# Designing a minibinder against an archaeal dUTP diphosphatase

The starting design is a helical minibinder of 93 residues, modelled against an archaeal dUTP diphosphatase. Every structure and binding effect described here is predicted by computation, and none comes from experiment.

Target sequence: MRVKIKKLNSNAIIPEYAKFGDAGMDLIAMSKEEKEKFIEYGTELAFEIPEGYVGIIFPRSSLSNKDLVLTNHVAVIDSGYRGELKLRFRKIGEEVYEVGDKICQIIILPYPQIEFEEVEKLKESERSDSGFGSSGA

Starting binder sequence: SEVERAKEEFRQLWKRMLEALARSGSIMRRVAEIAIRITDAHHERGELSEADIRRMIEEYARENGNVKITENEELLIIDIANVYQRLMRGISQ

Backbone model:
């Protein structure tokens, strides 16, 4: 599957799998900003996730060596989101990620959304309720 | 129903994702295993509270030789579960 990605800065690093067959791709911090309640890392990347898919952001195992907690430990990136992908961590001590570090990973999954349309009657089908011995499985 | 089929397909996909993350070392295997049990419990019992999830973590630890589940791992498991349940609700908006 191809997912369109835009560098918002020429220095941004496009994610790659560390090895063939990995579930997720590492995201690299390109900027770091301390705010009142968290540190915000920017990737300087924007994704065009296709409709029918969702992006899931998971922490890396290296987070266990950091004094950081993701603001939402797992993040959801909707298919319609076109802004910069930014990661927010709450600082709980001095060991933090720096610019250039791999800070999390992204996985893109199929995600079905079903909307019902209320109708007063349904179309007849070749496999109607009156089908005899035919409509299993 | 079409909704139940879509939810079941997503549940299986979510479980495969967790297994792959554990296999690659991206998350601890115990985290993946507990998160997978949560998807099964959600299928059986519906929405789980944070208290329900914490109880499942404790049960897992007892069943597995009182394995240590760190506070950070607990918080990660809870957030994985919350995201899963949010996404499951979203399938049939």
């Amino acid at each position: 599957m191809r997912v369109k990605i835009k560098k918002l800065n020429s220095n941004a690093i496009i994610p790659e799998y560390a090895k063939f067959g990995d579930a997720g791709m590492d995201l690299i911090a390109m900027s770091k900003e301390e705010k009142e309640k968290f540190i915000e890392y920017g990737t300087e990347l924007a994704f065009e996730i296709p409709e029918g898919y969702v992006g899931i952001i998971f922490p890396r195992s290296s987070l266990s060596n950091k004094d950081l907690v993701l603001t939402n430990h797992v993040a959801v990136i909707d298919s319609g989101y076109r802004g910069e992908l930014k990661l927010r961590f709450r600082k709980i001590g001095e060991e933090v990620y720096e610019v250039g570090d791999k800070i999390c990973q992204i996985i893109i999954l199929p995600y079905p959304q079903i909307e019902f349309e209320e109708v007063e009657k349904l179309k007849e089908s070749e496999r109607s309720d009156s089908g005899f011995g035919s409509s299993g499985a | 129903s079409e909704v139940e089929r879509a939810k079941e397909e997503f549940r299986q996909l979510w479980k495969r994702m967790l297994e792959a993350l554990a296999r690659s070392g991206s998350i601890m295997r115990r985290v993946a295993e507990i998160a997978i049990r949560i998807t099964d419990a959600h299928h059986e019992r519906g929405e789980l509270s944070e208290a329900d999830i914490r109880r499942m973590i404790e049960e897992y630890a007892r069943e597995n030789g009182n394995v240590k589940i760190t506070e950070n791992e607990e918080l990660l498991i809870i957030d994985i579960a919350n995201v899963y349940q949010r996404l499951m609700r979203g399938i049939s908006q």

The binder's first and fourth helices lie across a largely hydrophobic surface. From helix 1, Phe10, Trp14, Met17 and Leu21 together cover the target's Ile56, Phe58, Ile107, Leu109 and Tyr111. Helix 4 runs past the target's His73, Val74 and Val76 and ends beside its Tyr111 and Ile114. Each variant is made from, and compared with, the best design so far, and all substitutions are in the binder.

## The edges of the interface

The first variant, Ala6Val, leaves predicted binding about the same. Ala6 in helix 1 rests against the target's Pro112 and Ile114, whereas valine keeps only Pro112, and binder Ile91 loses its own contact with that proline. The extra bulk brings no evident benefit, so alanine stays.

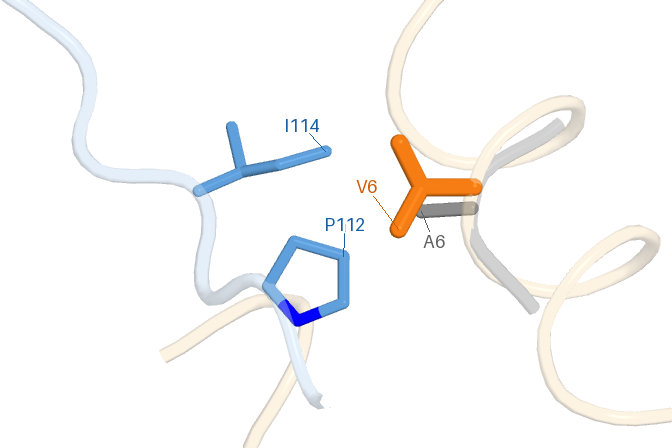
Ala6Val beside target Pro112 and Ile114, with the old side chain gray, the new one orange and target residues blue, as in all close-ups. Throughout, dashed lines are the polar contacts of just the one model drawn; the discussion ignores those that don't recur across predictions.

Combining Glu2Met, Ser26Asn, Asn72Ile and Gly90Tyr also makes little difference to predicted affinity. Met2 touches target Ile114 as glutamate did, while Ile72 and Tyr90 find no firm partner. In the loop after helix 1, Asn26 loses the hydrogen bonds that serine made to target Ser61 and Gln105. The contacts do not explain why this costs so little, and the set is not adopted.

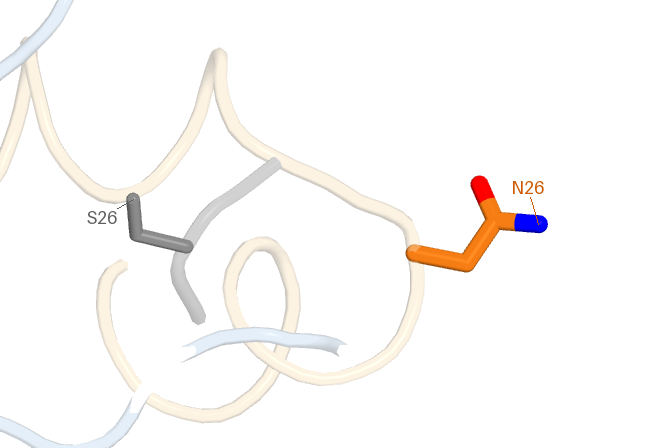
Ser26Asn, with the old binder laid onto the new pose and no target residue near enough to draw.

## Helix 4 beside the target's His73 loop

With Leu75Asp, predicted binding is weaker. Leucine lies against target His73, which the shorter, charged aspartate only grazes, and binder Asp79 loses its hydrogen bond to the backbone of target Val74. A nonpolar side chain probably covers the histidine ring better, and Leu75 is retained.

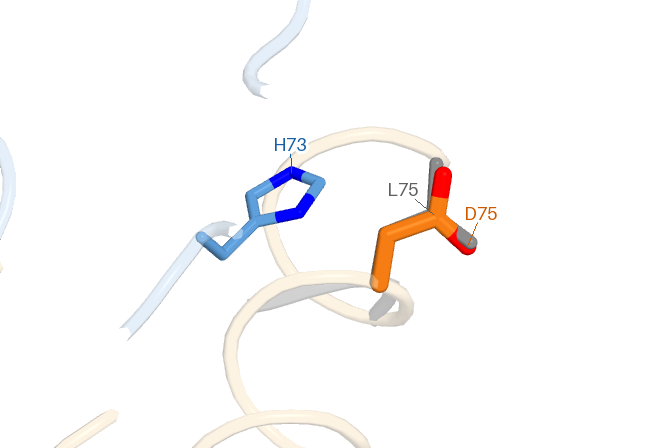
Leu75Asp next to target His73.

One helical turn along, Asp79Ser increases predicted affinity. Aspartate hydrogen-bonds to the backbone of target His73 and Val74. Serine bonds to that of target Asn72 and Val74, while still nestling against His73 and Val74. A small, neutral hydroxyl may suit this close approach because it costs less to strip of water than a carboxylate does. This variant becomes the best design so far.

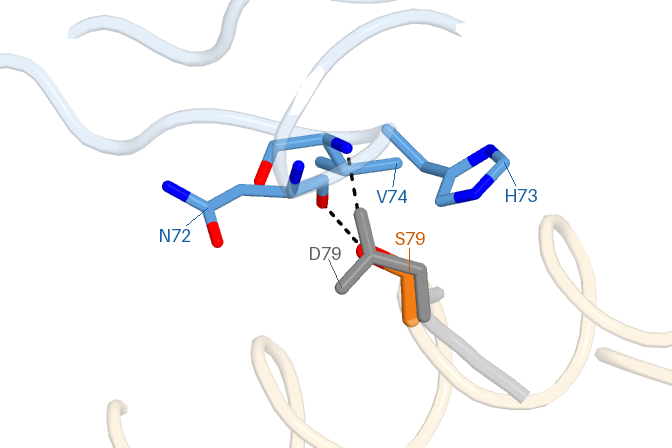
Asp79Ser with target Asn72, His73 and Val74.

## The hydrophobic face and its polar rim

Leu18Asp makes predicted binding much weaker, and the binder can no longer be placed reliably on the target. Leu18 has no persistent target contact, so no lost contact accounts for this. It may support the binder's fold, or a charge may be unwelcome so near the hydrophobic face of helix 1. Leucine stays.

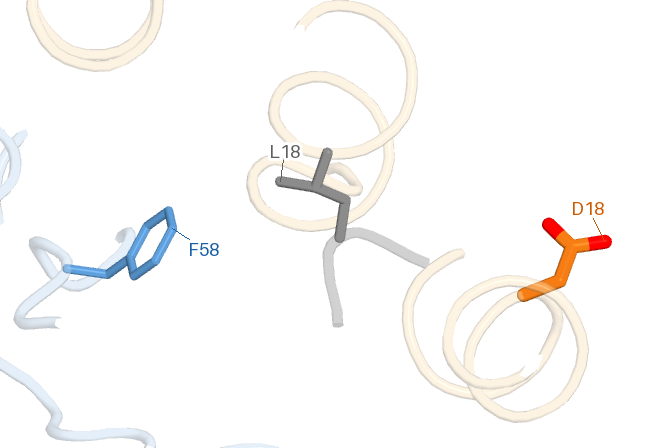
Leu18Asp near target Phe58, with the variant laid onto the earlier design's pose.

Predicted affinity is essentially unchanged by Asn72Arg. The binder's asparagine in helix 4 only brushes target Val69, whereas arginine reaches the backbone of target Leu63, Lys66 and Leu68 and forms hydrogen bonds. Such bonds at an exposed rim may do little more than replace bonds to water. The substitution is not adopted here.

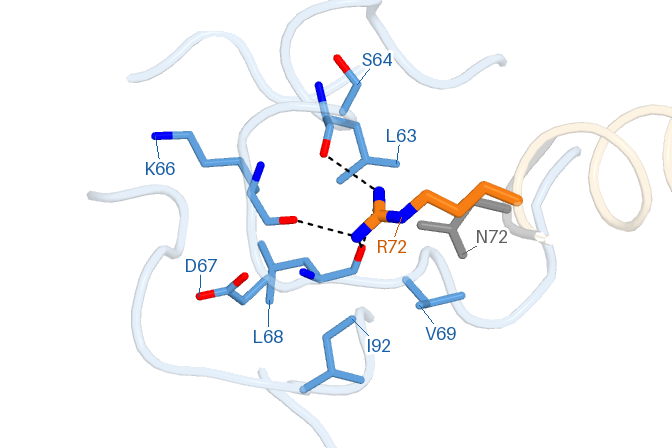
Asn72Arg among target residues including Leu63, Lys66 and Leu68.

When Glu2Asp, Leu13Gln, Ala20Gly and Val83Glu are made together, predicted affinity decreases. Asp2 largely withdraws from target Ile114, Gln13 still meets target Pro110, and Gly20 remains marginal to target Ala23. Glu83 keeps valine's neighbours, target Val74 and Val76, but sets a charge against them. That mismatch is a plausible cause, as is the tendency of glycine to loosen a helix. The effects cannot be separated, and all are discarded.

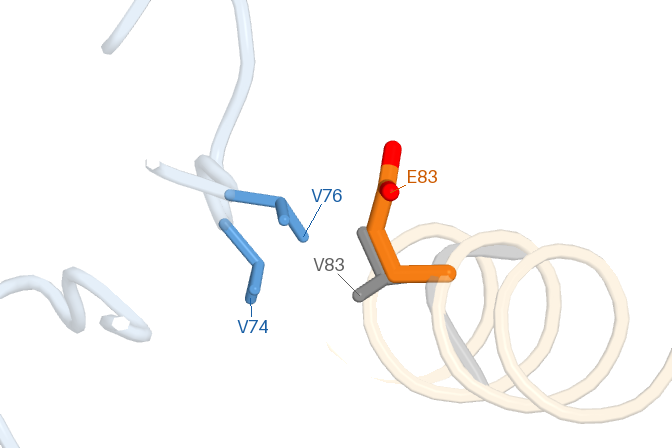
Val83Glu against target Val74 and Val76.

Gly90Arg produces no clear change in predicted binding. Glycine, near the end of helix 4, makes only glancing contact with target Tyr111 and Gln113, while arginine forms a salt bridge with target Asp78. The charges are complementary, but ordering a long side chain may offset the gain. The best design so far still carries only Asp79Ser.

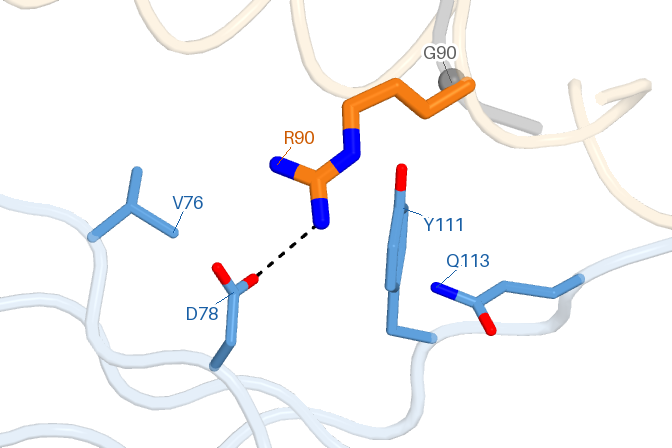
Gly90Arg with target Val76, Asp78, Tyr111 and Gln113.

## The contact faces of the two helices

For Ala20Asp, Leu75Ile and Leu87Ala together, predicted affinity decreases sharply, leaving no trustworthy model of the complex. In the parent, Ala20 is just within reach of target Ala23, and Leu75 covers target His73. Leu87 sits against target Val76 and Tyr111, with a backbone hydrogen bond to the latter. Alanine could leave a gap there, although the new charge or the altered branching may also matter. The variant is dropped.

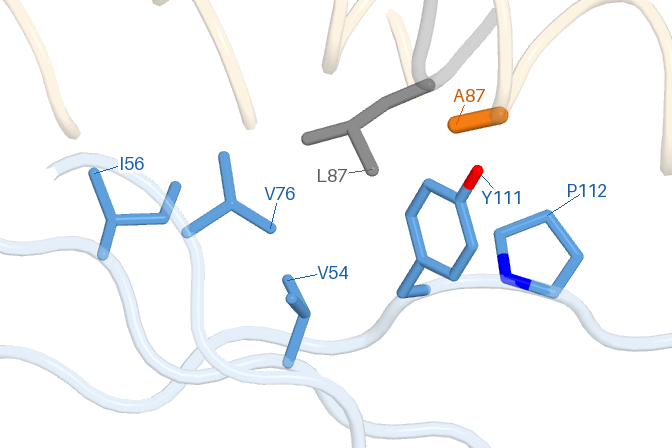
Leu87Ala with target residues including Val76 and Tyr111.

Predicted binding is also much weaker with Met17Leu, Leu18Tyr, Leu75Asn and Ile91Thr, and the binding mode becomes uncertain. Met17 had fitted among target Phe58, Ile107 and Leu109, where branched leucine may fit less easily. Asn75 and Thr91 put polar groups in place of nonpolar contacts with target His73 and Tyr111, and Tyr18 enlarges a residue with no lasting target contact. No single cause can be assigned, and none is kept.

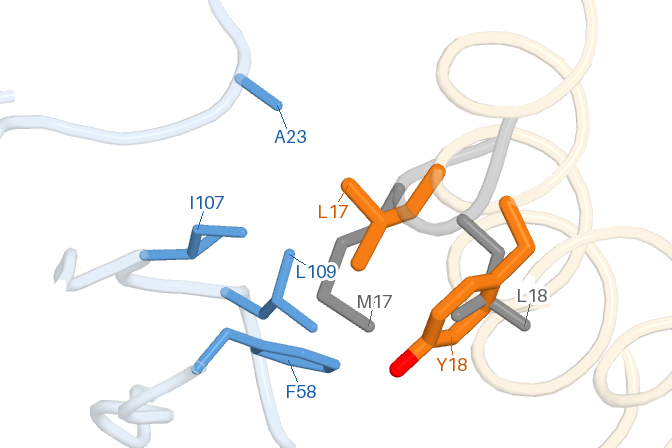
Met17Leu and Leu18Tyr near target Ala23, Phe58, Ile107 and Leu109, with the variant laid onto the earlier design's pose.

The combination of Ala6Tyr, Trp14Phe and Ser79Ile greatly decreases predicted affinity and yields no dependable placement. Tyrosine may crowd target Pro112, and phenylalanine offers less surface than the tryptophan that spanned target Ile56 and Leu109. Isoleucine has no hydroxyl with which to bond to the backbone of target Asn72 and Val74. Any of these could contribute, and the parent stands.

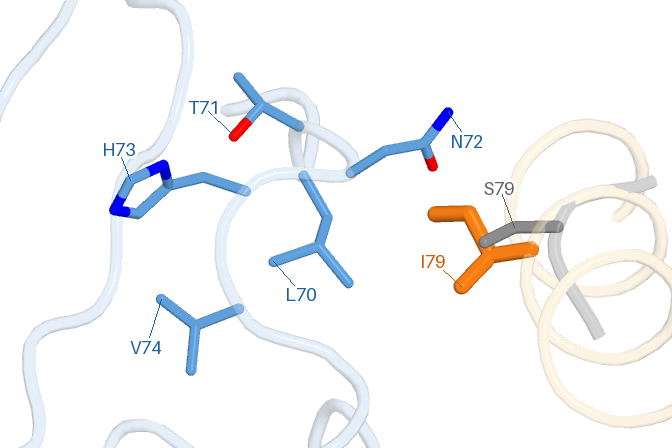
Ser79Ile beside the target segment from Leu70 to Val74.

## The periphery and the binder's framework

Predicted binding is stronger with Leu13Thr, Met28Pro, Asn72Arg and Gly90Arg. At position 13, the contact moves from target Pro110 to Leu109, which binder Phe10 gives up. Arg72 hydrogen-bonds to the backbone of target Leu68, and Arg90 again pairs with target Asp78. Pro28, like methionine, has no regular contact with the target, but may stiffen its loop. Neither arginine helped alone, so the gain could come from Thr13, Pro28 or the combination. All four are carried forward.

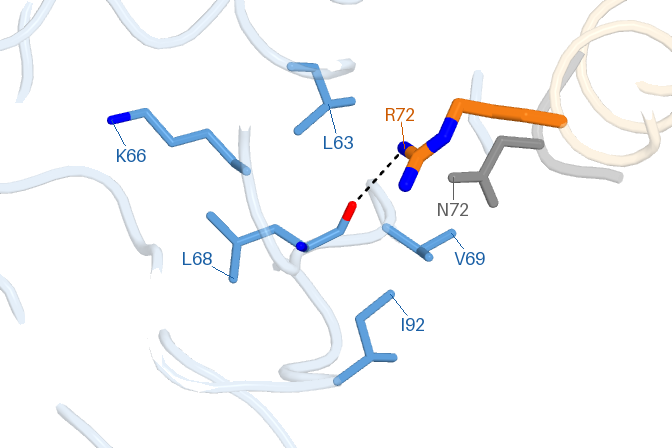
Asn72Arg with target Leu63, Lys66, Leu68, Val69 and Ile92.

Ile53Met has no appreciable effect on predicted affinity. This position is in helix 3, and neither side chain engages the target. Exchanging one hydrophobic residue for another seems tolerated here, and isoleucine remains.

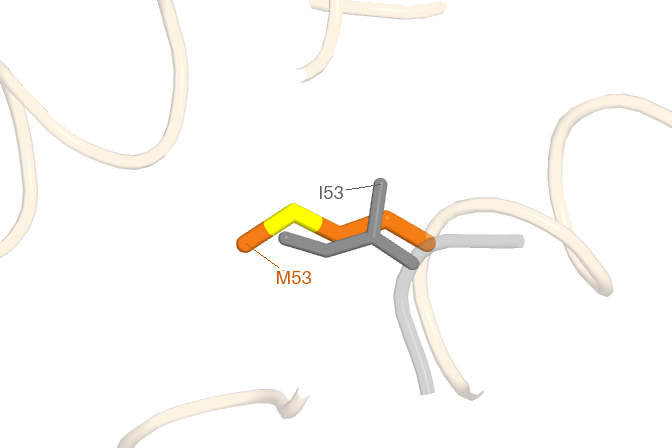
Ile53Met, with no target residue close enough to be drawn.

## The target's Phe58 and Ile114 surfaces

With Ser79Met, Ile80Leu and Leu87Tyr, predicted binding is far weaker and the modelled arrangement is unreliable. Methionine removes the hydroxyl that bonded to the target backbone, leucine reshapes the contact with target Phe58, and tyrosine brings a large ring to the space by target Val76 and Tyr111. Crowding at position 79 would agree with the variant containing Ser79Ile, but neither case isolates it. The set is rejected.

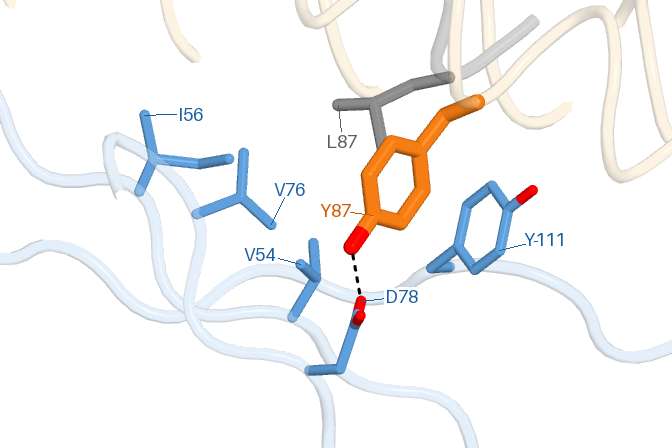
Leu87Tyr with target residues including Val76, Asp78 and Tyr111.

Glu2Ala, Lys7Arg and Ile80Trp together increase predicted affinity. Position 2 stays at the fringe of target Ile114, and position 7 holds no target contact before or after. Where Ile80 met only target Phe58, tryptophan spreads across Ile56, Phe58 and Val74. Nearby, binder Ile27 gains Phe58 and Ser26 adds a backbone hydrogen bond to target Gln105, while Trp14, Met17 and Leu21 each give up some contact. Fuller coverage by the indole ring is the likeliest explanation, although it is not tested alone. This is now the best design so far.

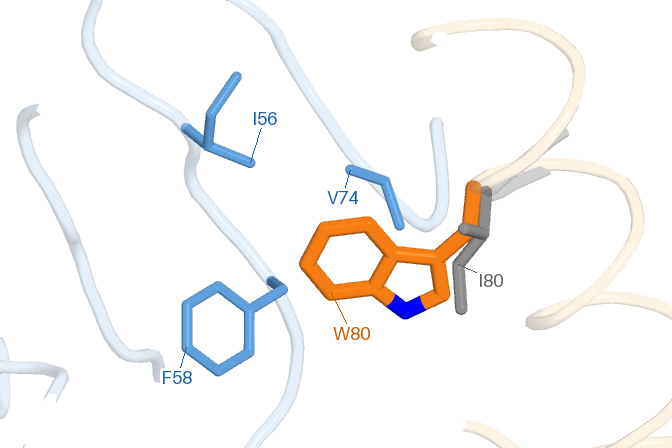
Ile80Trp against target Ile56, Phe58 and Val74.

Ala2Gly, Glu9Leu and Gln93Ile cause a large decrease in predicted affinity. The original residues make only light contact with target Pro112 or Ile114, and their replacements lose even that. Binder Val3 parts from Ile114, and the recent gains at Ser26 and Ile27 disappear, although Arg72 adds backbone hydrogen bonds. Glycine may fray helix 1, and exposed hydrophobic groups may be unfavorable, but the contacts only partly explain so large a loss. The variant is not retained.

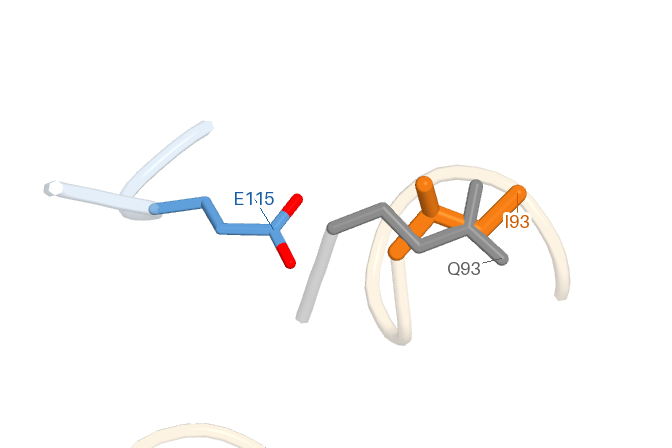
Gln93Ile near target Glu115.

## The complex as a whole

The best design overall carries Glu2Ala, Lys7Arg, Leu13Thr, Met28Pro, Asn72Arg, Asp79Ser, Ile80Trp and Gly90Arg. Its predicted binding is much stronger than that of the starting design, and its interface is modelled with confidence.

Final binder sequence: SAVERAREEFRQTWKRMLEALARSGSIPRRVAEIAIRITDAHHERGELSEADIRRMIEEYARENGNVKITEREELLIISWANVYQRLMRRISQ

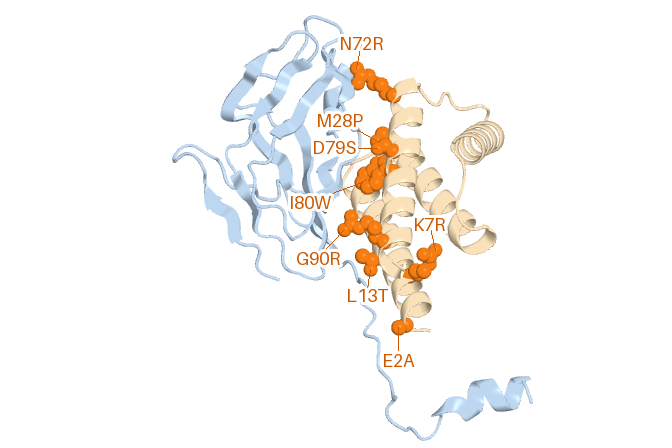
The final complex, with the target pale blue, the binder pale orange and side chains that differ from the start shown as orange spheres.

The predictions favor broad nonpolar coverage of the target's Ile56, Phe58, Val74, Ile107 and Leu109, supplied by binder Trp14, Met17, Leu21, Ile27 and a large aromatic at position 80. Medium aliphatic residues at binder positions 75, 83, 87 and 91 cover the target's His73, Val76 and Tyr111, with Phe10 also meeting Tyr111 and a small Ala6 beside target Pro112 and Ile114.

The clearest single preference is for a small, neutral hydrogen-bonding residue at binder position 79, facing the backbone of target Asn72 and Val74. Arginines at binder positions 72 and 90 suit the polar rim, although neither improves predicted binding alone.

The predictions argue against aspartate at binder position 18 or 75. With less certainty, since the evidence comes from combined substitutions, they also disfavor bulk at position 79, a charge at 83 and a much smaller or larger side chain at 87.